Researcher: The target is the bacterial nicotinamide-nucleotide amidohydrolase PncC: MDTYLISRAVAELGECLKVHDNVLATAESCTGGLLASTLTDVAGSSDWFAGSVVAYANAVKSDLLGVSSEVLEKHGAVSEPVVLAMAEGVLKTVGADFSVAISGIAGPSGGTPDKPVGTVWMAWAWPGGSRAKSYRFNGDRTAVKEQSVMAAINGLLGVVK

The starting design is a 76-residue minibinder: SEERLEALEAFLEAAIKEGKEIDFNELYKAFSEFLKGASKEQLDKLFDIYFKLSQGKPDPEEAKKMIEKMKAVLEQ

Predicted structure:
């Protein structure tokens, strides 16, 4: 991972959030806590980062983040409706001002023809709004996870500025 | 290196010519390769360019200015 580019992005995010005393929460699946680890590697992150839910199993998505079992069954965990629900769920559970959720297929297995390995859905949420986007990242499991973390941070910068 | 800068420049010019949103995967990959060997001072100057490019479609004149700034940073 390019530690400088990511660390610079995290520092910028923290400054933007602190301007209005905003608090960030995250929900992770395929990244397994890497986003939270990346955010907390920057000194002072406790001023704006409240916490993360690593919702790896579907039961954790439903029990902790309120993602409905029907939505999970109908759309699968790697989907727009699920990742939006994850972002809204962690936003409410933490009482945060901004959230990001990540759900995807880091590989090397688990892909399907319509959701190949490297498919990652993300959602960003705040009071009064949300945004979702899908990505197809290249590379191995580590590369997919690292690109997911950077994309999540870039998307946060786009909504908090 | 100059080869990596030329590849990044060609990628950006093609996206602008086609009127497409810049693909994050391609941008991140290209910038990660470009930044190998850059000094911390160069990285600080390039971050704002990377961020602007990651947020959507810059207009063609702004994109040309960004490419020229990246070239100037490399020559330092």
């Amino acid at each position: 991972m390019d530690t400088y580019l990511i660390s610079r992005a995290v520092a910028e995010l923290g400054e933007c959030l602190k301007v209005h005393d905003n608090v960030l929460a995250t929900a992770e699946s395929c990244t397994g806590g890497l986003l939270a680890s990346t955010l907390t590697d920057v000194a002072g992150s406790s001023d704006w980062f409240a916490g993360s839910v690593v919702a790896y199993a579907n039961a954790v998505k439903s029990d902790l983040l309120g993602v409905s079992s029907e939505v999970l069954e109908k759309h699968g965990a790697v989907s727009e409706p699920v990742v939006l629900a994850m972002a809204e769920g962690v936003l409410k559970t933490v009482g945060a001002d901004f959230s990001v959720a990540i759900s995807g297929i880091a590989g090397p297995s688990g892909g399907t023809p319509d959701k190949p390995v490297g498919t990652v859905w993300m959602a960003w949420a705040w009071p009064g709004g949300s945004r979702a986007k899908s990505y197809r990242f290249n590379g191995d499991r580590t590369a997919v996870k690292e690109q997911s973390v950077m994309a999540a941070i870039n998307g946060l910068l786009g909504v908090v500025k | 290196s100059e080869e990596r800068l030329e590849a990044l420049e060609a990628f950006l010019e093609a996206a602008i010519k086609e009127g497409k949103e810049i693909d994050f995967n391609e941008l991140y990959k290209a910038f990660s390769e470009f930044l190998k060997g850059a000094s911390k001072e160069q990285l600080d100057k390039l971050f704002d360019i990377y961020f602007k490019l990651s947020q959507g479609k810059p207009d063609p004149e702004e994109a040309k200015k960004m490419i020229e700034k990246m070239k100037a940073v490399l020559e330092q």

How does it sit on the target?

Modeller: The helical binder has no reliably predicted placement. All structures and binding changes here are computed, with none measured at the bench.

Researcher: What does Lys40Met, in the binder's third helix, do?

Modeller: It is predicted to impair binding. Trading a charge for a hydrophobic side chain leaves the binder unplaced, so contacts cannot explain the decline.

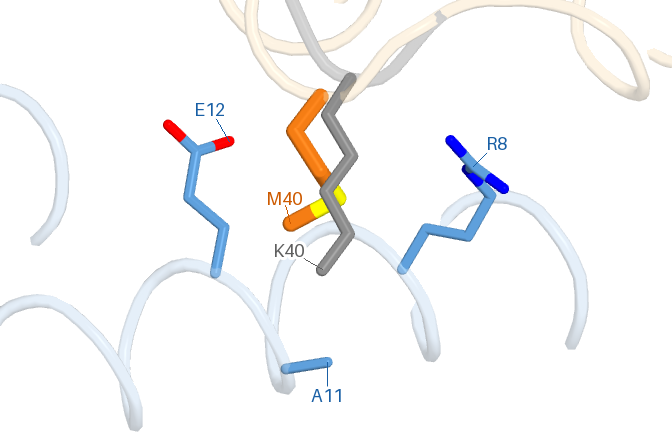
Lys40Met near target Arg8, Ala11 and Glu12, with the old binder laid onto the new pose, the old side chain gray, the new orange and target residues blue. Only one of the repeated predictions is pictured each time, with dashes for its possible hydrogen bonds; the description keeps to bonds found in a majority of the models.

Researcher: And Phe24Trp, in the second helix?

Modeller: That mutant is a poorer predicted binder. The ring is larger, but the docking remains uncertain.

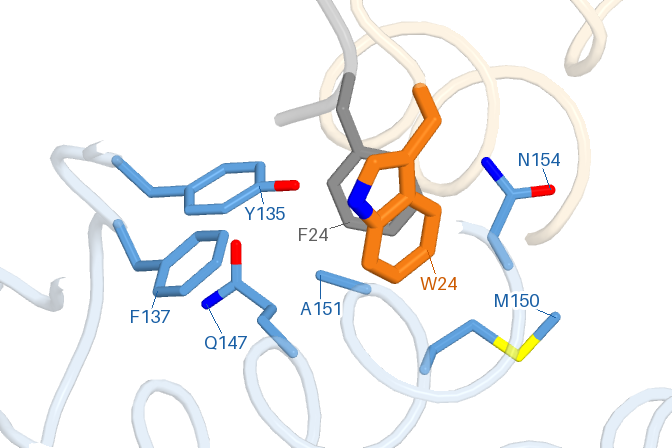
Phe24Trp with target Tyr135, Phe137 and Met150.

Researcher: What about Phe24Tyr + Phe47Asn?

Modeller: The pair comes out behind in the prediction. Both the second and third helices become more polar, with no dependable pose to show which change matters.

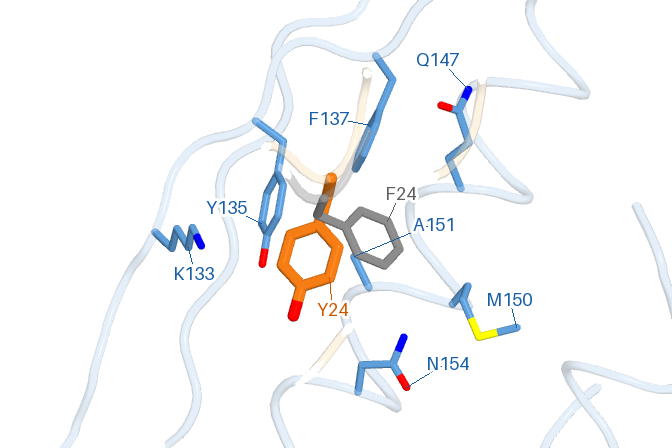
Phe24Tyr with target Lys133, Tyr135 and Phe137.

Researcher: Phe24Ile + Asn25Glu + Glu26Asp?

Modeller: Together they are predicted to destabilize the complex. The second helix loses a ring and gains negative charge, and still finds no definite site.

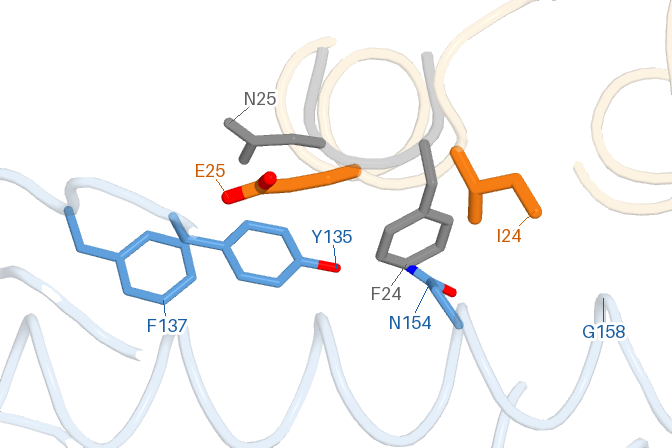
Phe24Ile and Asn25Glu near target Tyr135 and Phe137, with the old binder laid onto the new pose.

Researcher: How does Phe24Leu + Ser32Lys + Leu43Gln fare?

Modeller: It is predicted to impair binding. Leucine keeps position 24 hydrophobic, while the others add a charge and an amide, but the placement stays unresolved.

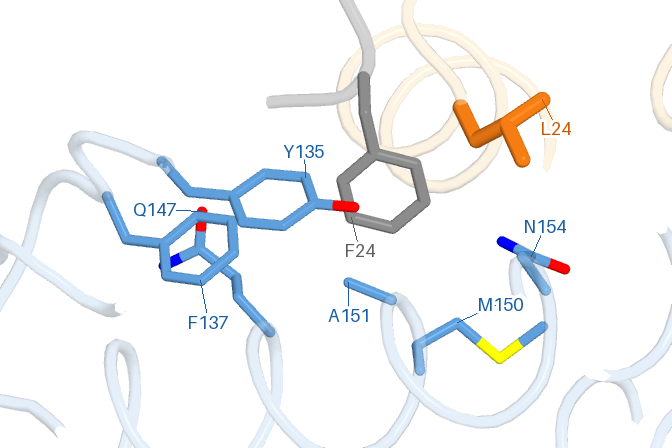
Phe24Leu with target Tyr135, Phe137 and Met150.

Researcher: And Phe24Ser alone?

Modeller: This small polar side chain gives a poorer predicted binder, also without a trustworthy pose. The starting design remains the parent sequence.

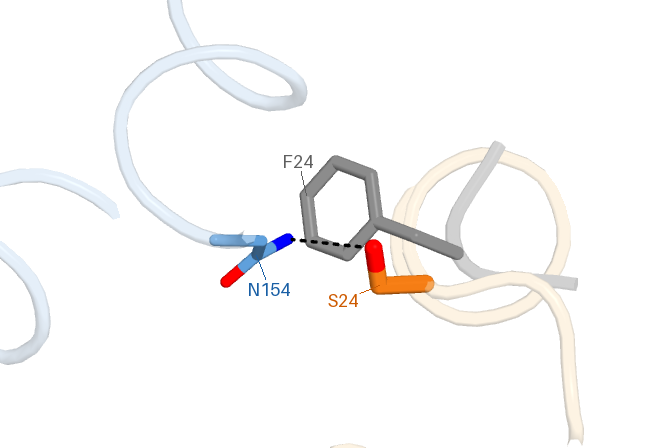
Phe24Ser near target Asn154, with the old binder laid onto the new pose.

Researcher: What happens with Asn25Ser + Ala38Lys?

Modeller: They are predicted to improve binding greatly, and this becomes the parent sequence. The binder now adopts a defined position. Its Ser25, in the second helix, nestles against target Asn138, hydrogen-bonding to that residue's backbone and to target Gln147. Binder Lys38, in a loop, makes no lasting contact. A short hydroxyl side chain may fit where an amide cannot, though neither replacement appears alone.

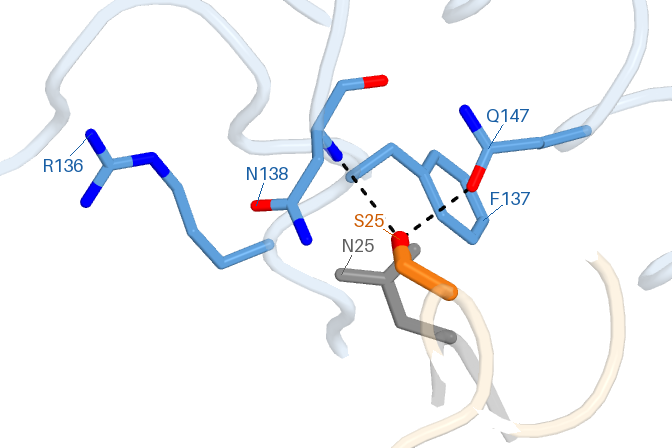
Asn25Ser with target Phe137, Asn138 and Gln147.

Researcher: From there, what about Phe24Tyr + Leu43Tyr?

Modeller: The mutant comes out far behind in the prediction, and the defined pose is gone. In the parent, binder Phe24 lies against target Tyr135, Phe137, Gln147, Met150 and Ala151, and binder Leu43 against target Tyr4. The mostly hydrophobic patch may resist a hydroxyl, or a ring at 43 may crowd Tyr4. The pairing leaves that open.

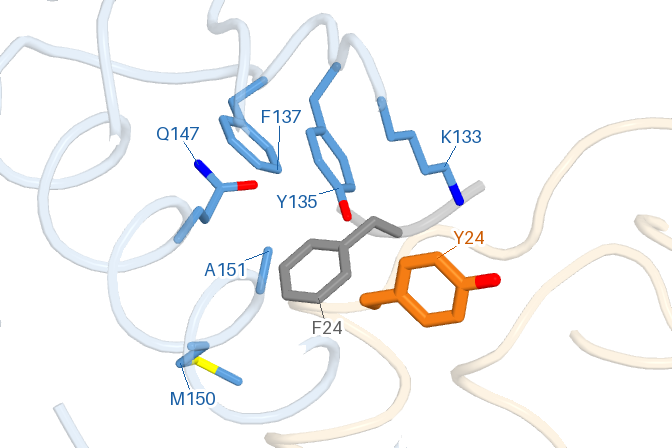
Phe24Tyr with target Tyr135, Phe137, Met150 and Ala151.

Researcher: And Ser32Asn, in the second helix?

Modeller: It is a better predicted binder and is carried forward. The serine only grazes target Asp2 and Leu5, and the asparagine grazes Thr3 and Leu5. Such faint contacts do not explain the gain.

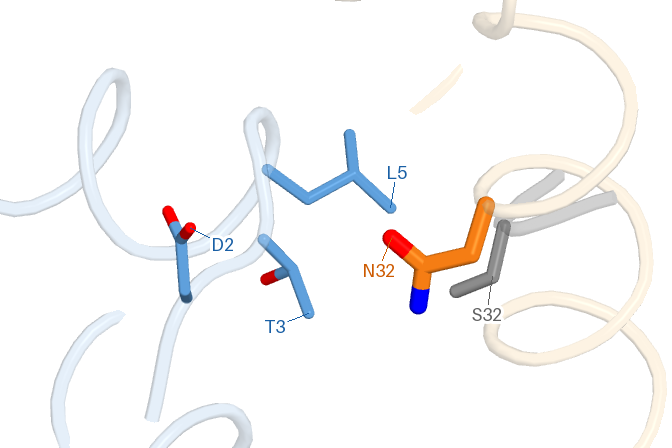
Ser32Asn with target Asp2, Thr3 and Leu5.

Researcher: What does Phe11Met + Leu43Lys + Tyr50Phe do?

Modeller: The combination is predicted to stabilize the complex and becomes the parent sequence. Position 11, in the first helix, has no persistent target contact either way. In the third helix, Lys43 rests on target Tyr4 as leucine did, presumably through its hydrocarbon stem. Phe50 keeps tyrosine's contacts with target Leu5 and Met150, nonpolar neighbors that may prefer a ring without a hydroxyl.

Elsewhere, binder Glu26 gains a hydrogen bond to target Asn138, while binder Phe24 leaves target Gln147 and binder Gln55 loses a hydrogen bond to target Asn154. No single replacement can take the credit.

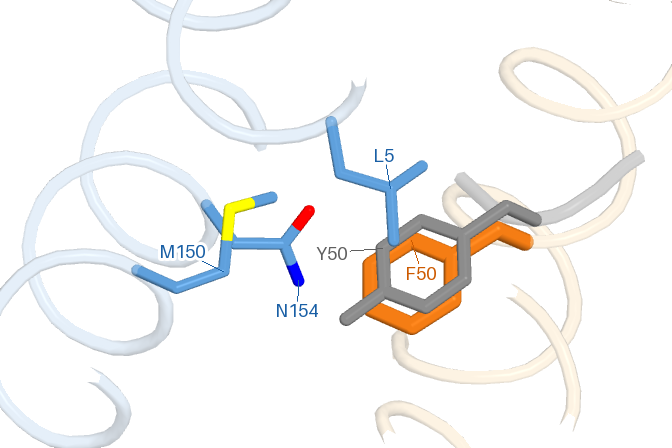
Tyr50Phe with target Leu5, Met150 and Asn154.

Researcher: How about Leu35Ala + Phe50Trp?

Modeller: They are predicted to impair binding severely. Leu35, in the binder's second helix, covers target Tyr4 and Leu5, whereas alanine meets Asp2 instead. Trp50 keeps target Met150 but exchanges Leu5 for Asn154. Binder Tyr28 also loses Leu5, along with its hydrogen bonds to target Thr3 and Glu146.

New contacts form, from binder Tyr28 to target Met1, Asn32 to the Asp2 backbone and Lys40 to Tyr4, but apparently do not compensate. Shrinking one side chain while enlarging another seems to loosen the fit around Leu5.

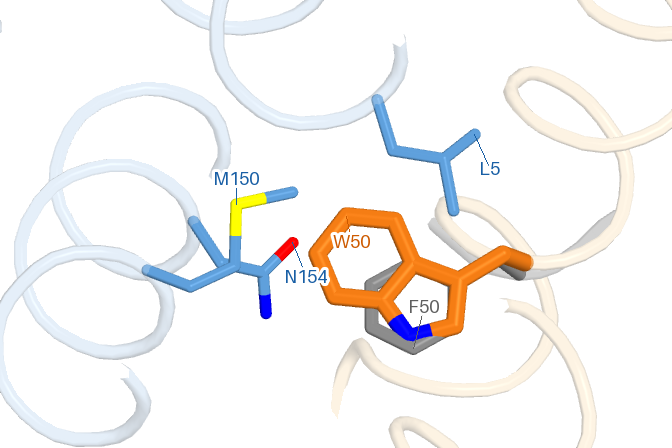
Phe50Trp with target Leu5, Met150 and Asn154.

Researcher: And Tyr28Arg, in the second helix?

Modeller: It is a far poorer predicted binder, with no reliable placement. The tyrosine hydrogen-bonds to target Thr3 and Glu146 while lying against Leu5, Glu146, Gln147 and Met150. Arginine might seem a natural partner for the glutamate, but its flexible, charged chain probably cannot replace the ring's packing.

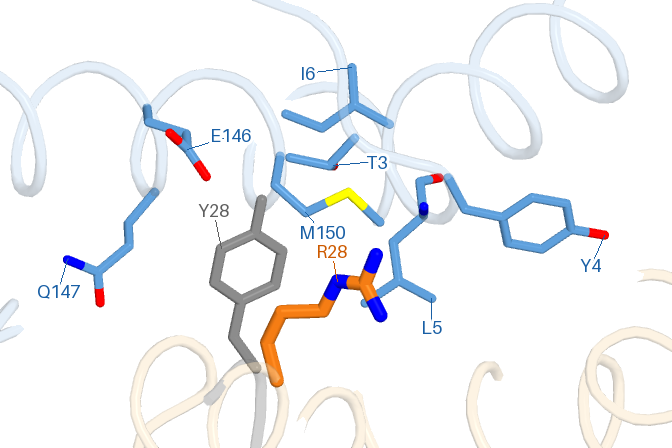
Tyr28Arg, laid onto the earlier design's pose, with target Thr3, Leu5, Glu146 and Met150.

Researcher: What about Asp23Glu, in a binder loop?

Modeller: Predicted binding is essentially unchanged, so the parent stays. Aspartate brushes target Arg136 and Asn138, and the longer glutamate only Arg136. Binder Phe24 picks up target Asn154, and binder Ser25 adds contact with target Phe137 and a hydrogen bond to Asn138, without evident benefit.

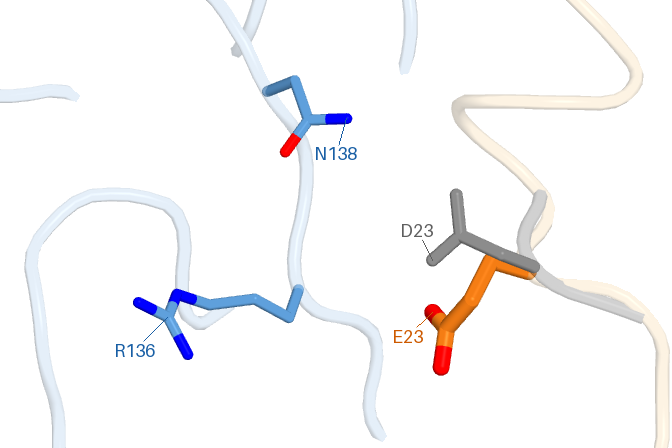
Asp23Glu with target Arg136 and Asn138.

Researcher: And Pro58Leu, in another loop?

Modeller: It comes out about level and is not kept. Neither side chain engages the target steadily, which may be why the swap matters little.

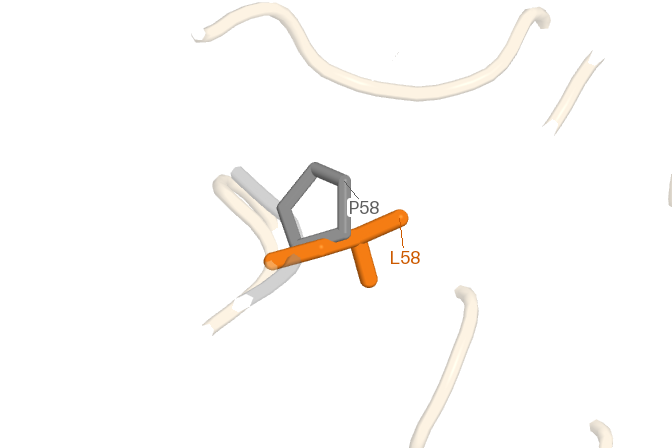
Pro58Leu, with no target residue near enough to draw.

Researcher: What does Phe34Leu + Asp59Ser + Met70Ile do?

Modeller: The prediction hardly moves, and the parent is retained. These positions, in the second helix, a loop and the fourth helix, have no sustained target contact before or after. Binder Ser25 again adds interactions with target Phe137 and Asn138, to no clear advantage.

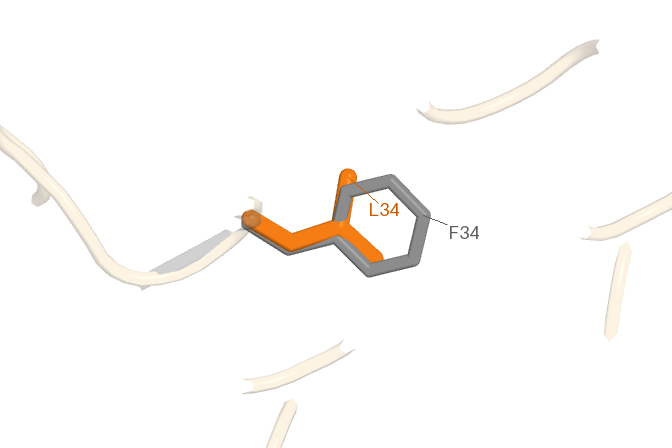
Phe34Leu, with no target residue near enough to draw.

Researcher: And Tyr28His?

Modeller: It is predicted to destabilize the complex. Histidine keeps only the contact with target Met150, losing tyrosine's other packing and its hydrogen bonds to Thr3 and Glu146. Binder Glu26 also loses its bond to target Asn138. Considering arginine too, the site seems to need both the ring and the reach of the hydroxyl.

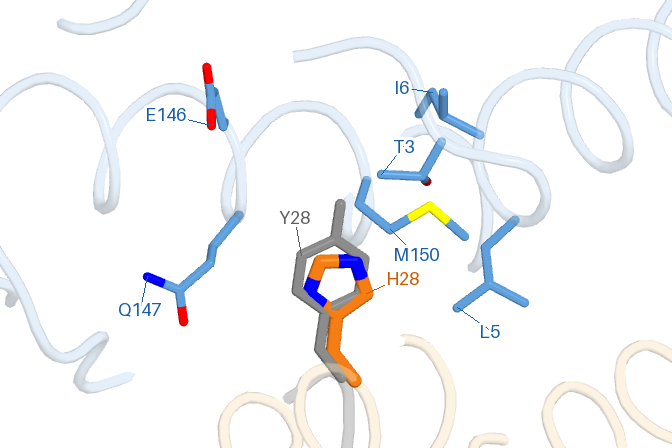
Tyr28His with target Thr3, Leu5, Glu146 and Met150.

Researcher: Which design is best overall?

Modeller: The one carrying Phe11Met + Asn25Ser + Ser32Asn + Ala38Lys + Leu43Lys + Tyr50Phe: SEERLEALEAMLEAAIKEGKEIDFSELYKAFNEFLKGKSKEQKDKLFDIFFKLSQGKPDPEEAKKMIEKMKAVLEQ

It is a far better predicted binder than the start, with a confidently modelled interface built mainly from its second and third helices.

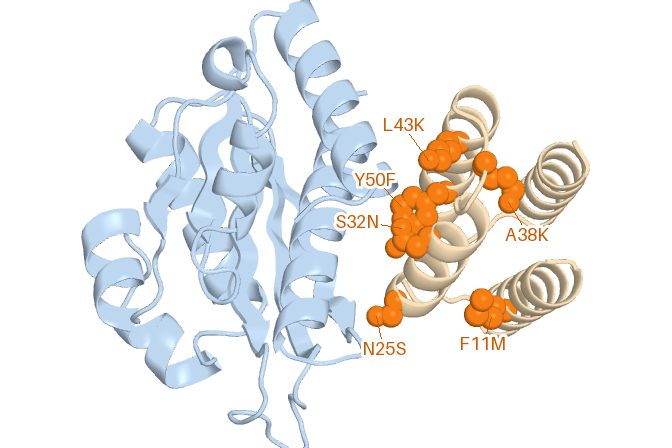
The whole final complex, with the target pale blue, the binder pale orange and side chains that differ from the start as orange spheres.

Researcher: So what does this target want from a binder?

Modeller: The predictions favor a close hydrophobic fit with polar contacts around it. Binder Phe24 covers the patch around target Tyr135, Phe137 and Met150. Tyr28 bridges target Leu5 and Met150 while hydrogen-bonding to Thr3 and Glu146. Leu35 and Phe50 also enclose Leu5, and position 43 accepts leucine or lysine against Tyr4. Small, polar Ser25 bonds to target Asn138 and Gln147, with Glu26 also reaching Asn138.

Other contacts appear in the model but are not examined separately. Binder Phe47 lies on target Arg8 and Ala9, and Phe51 on Leu157, Gly158 and Lys161. Binder Glu21 forms a salt bridge with target Lys133, as Asp44 and Asp48 do with Arg8, though Asp48 sits near the like-charged Glu12. Binder Asp44 also hydrogen-bonds to target Tyr4, and Ser54 and Gln55 to Asn154.

The predictions argue against arginine or histidine at 28, alanine at 35 combined with tryptophan at 50, and tyrosines at both 24 and 43. They favor keeping phenylalanine at 24, although most evidence there comes from designs without a defined pose.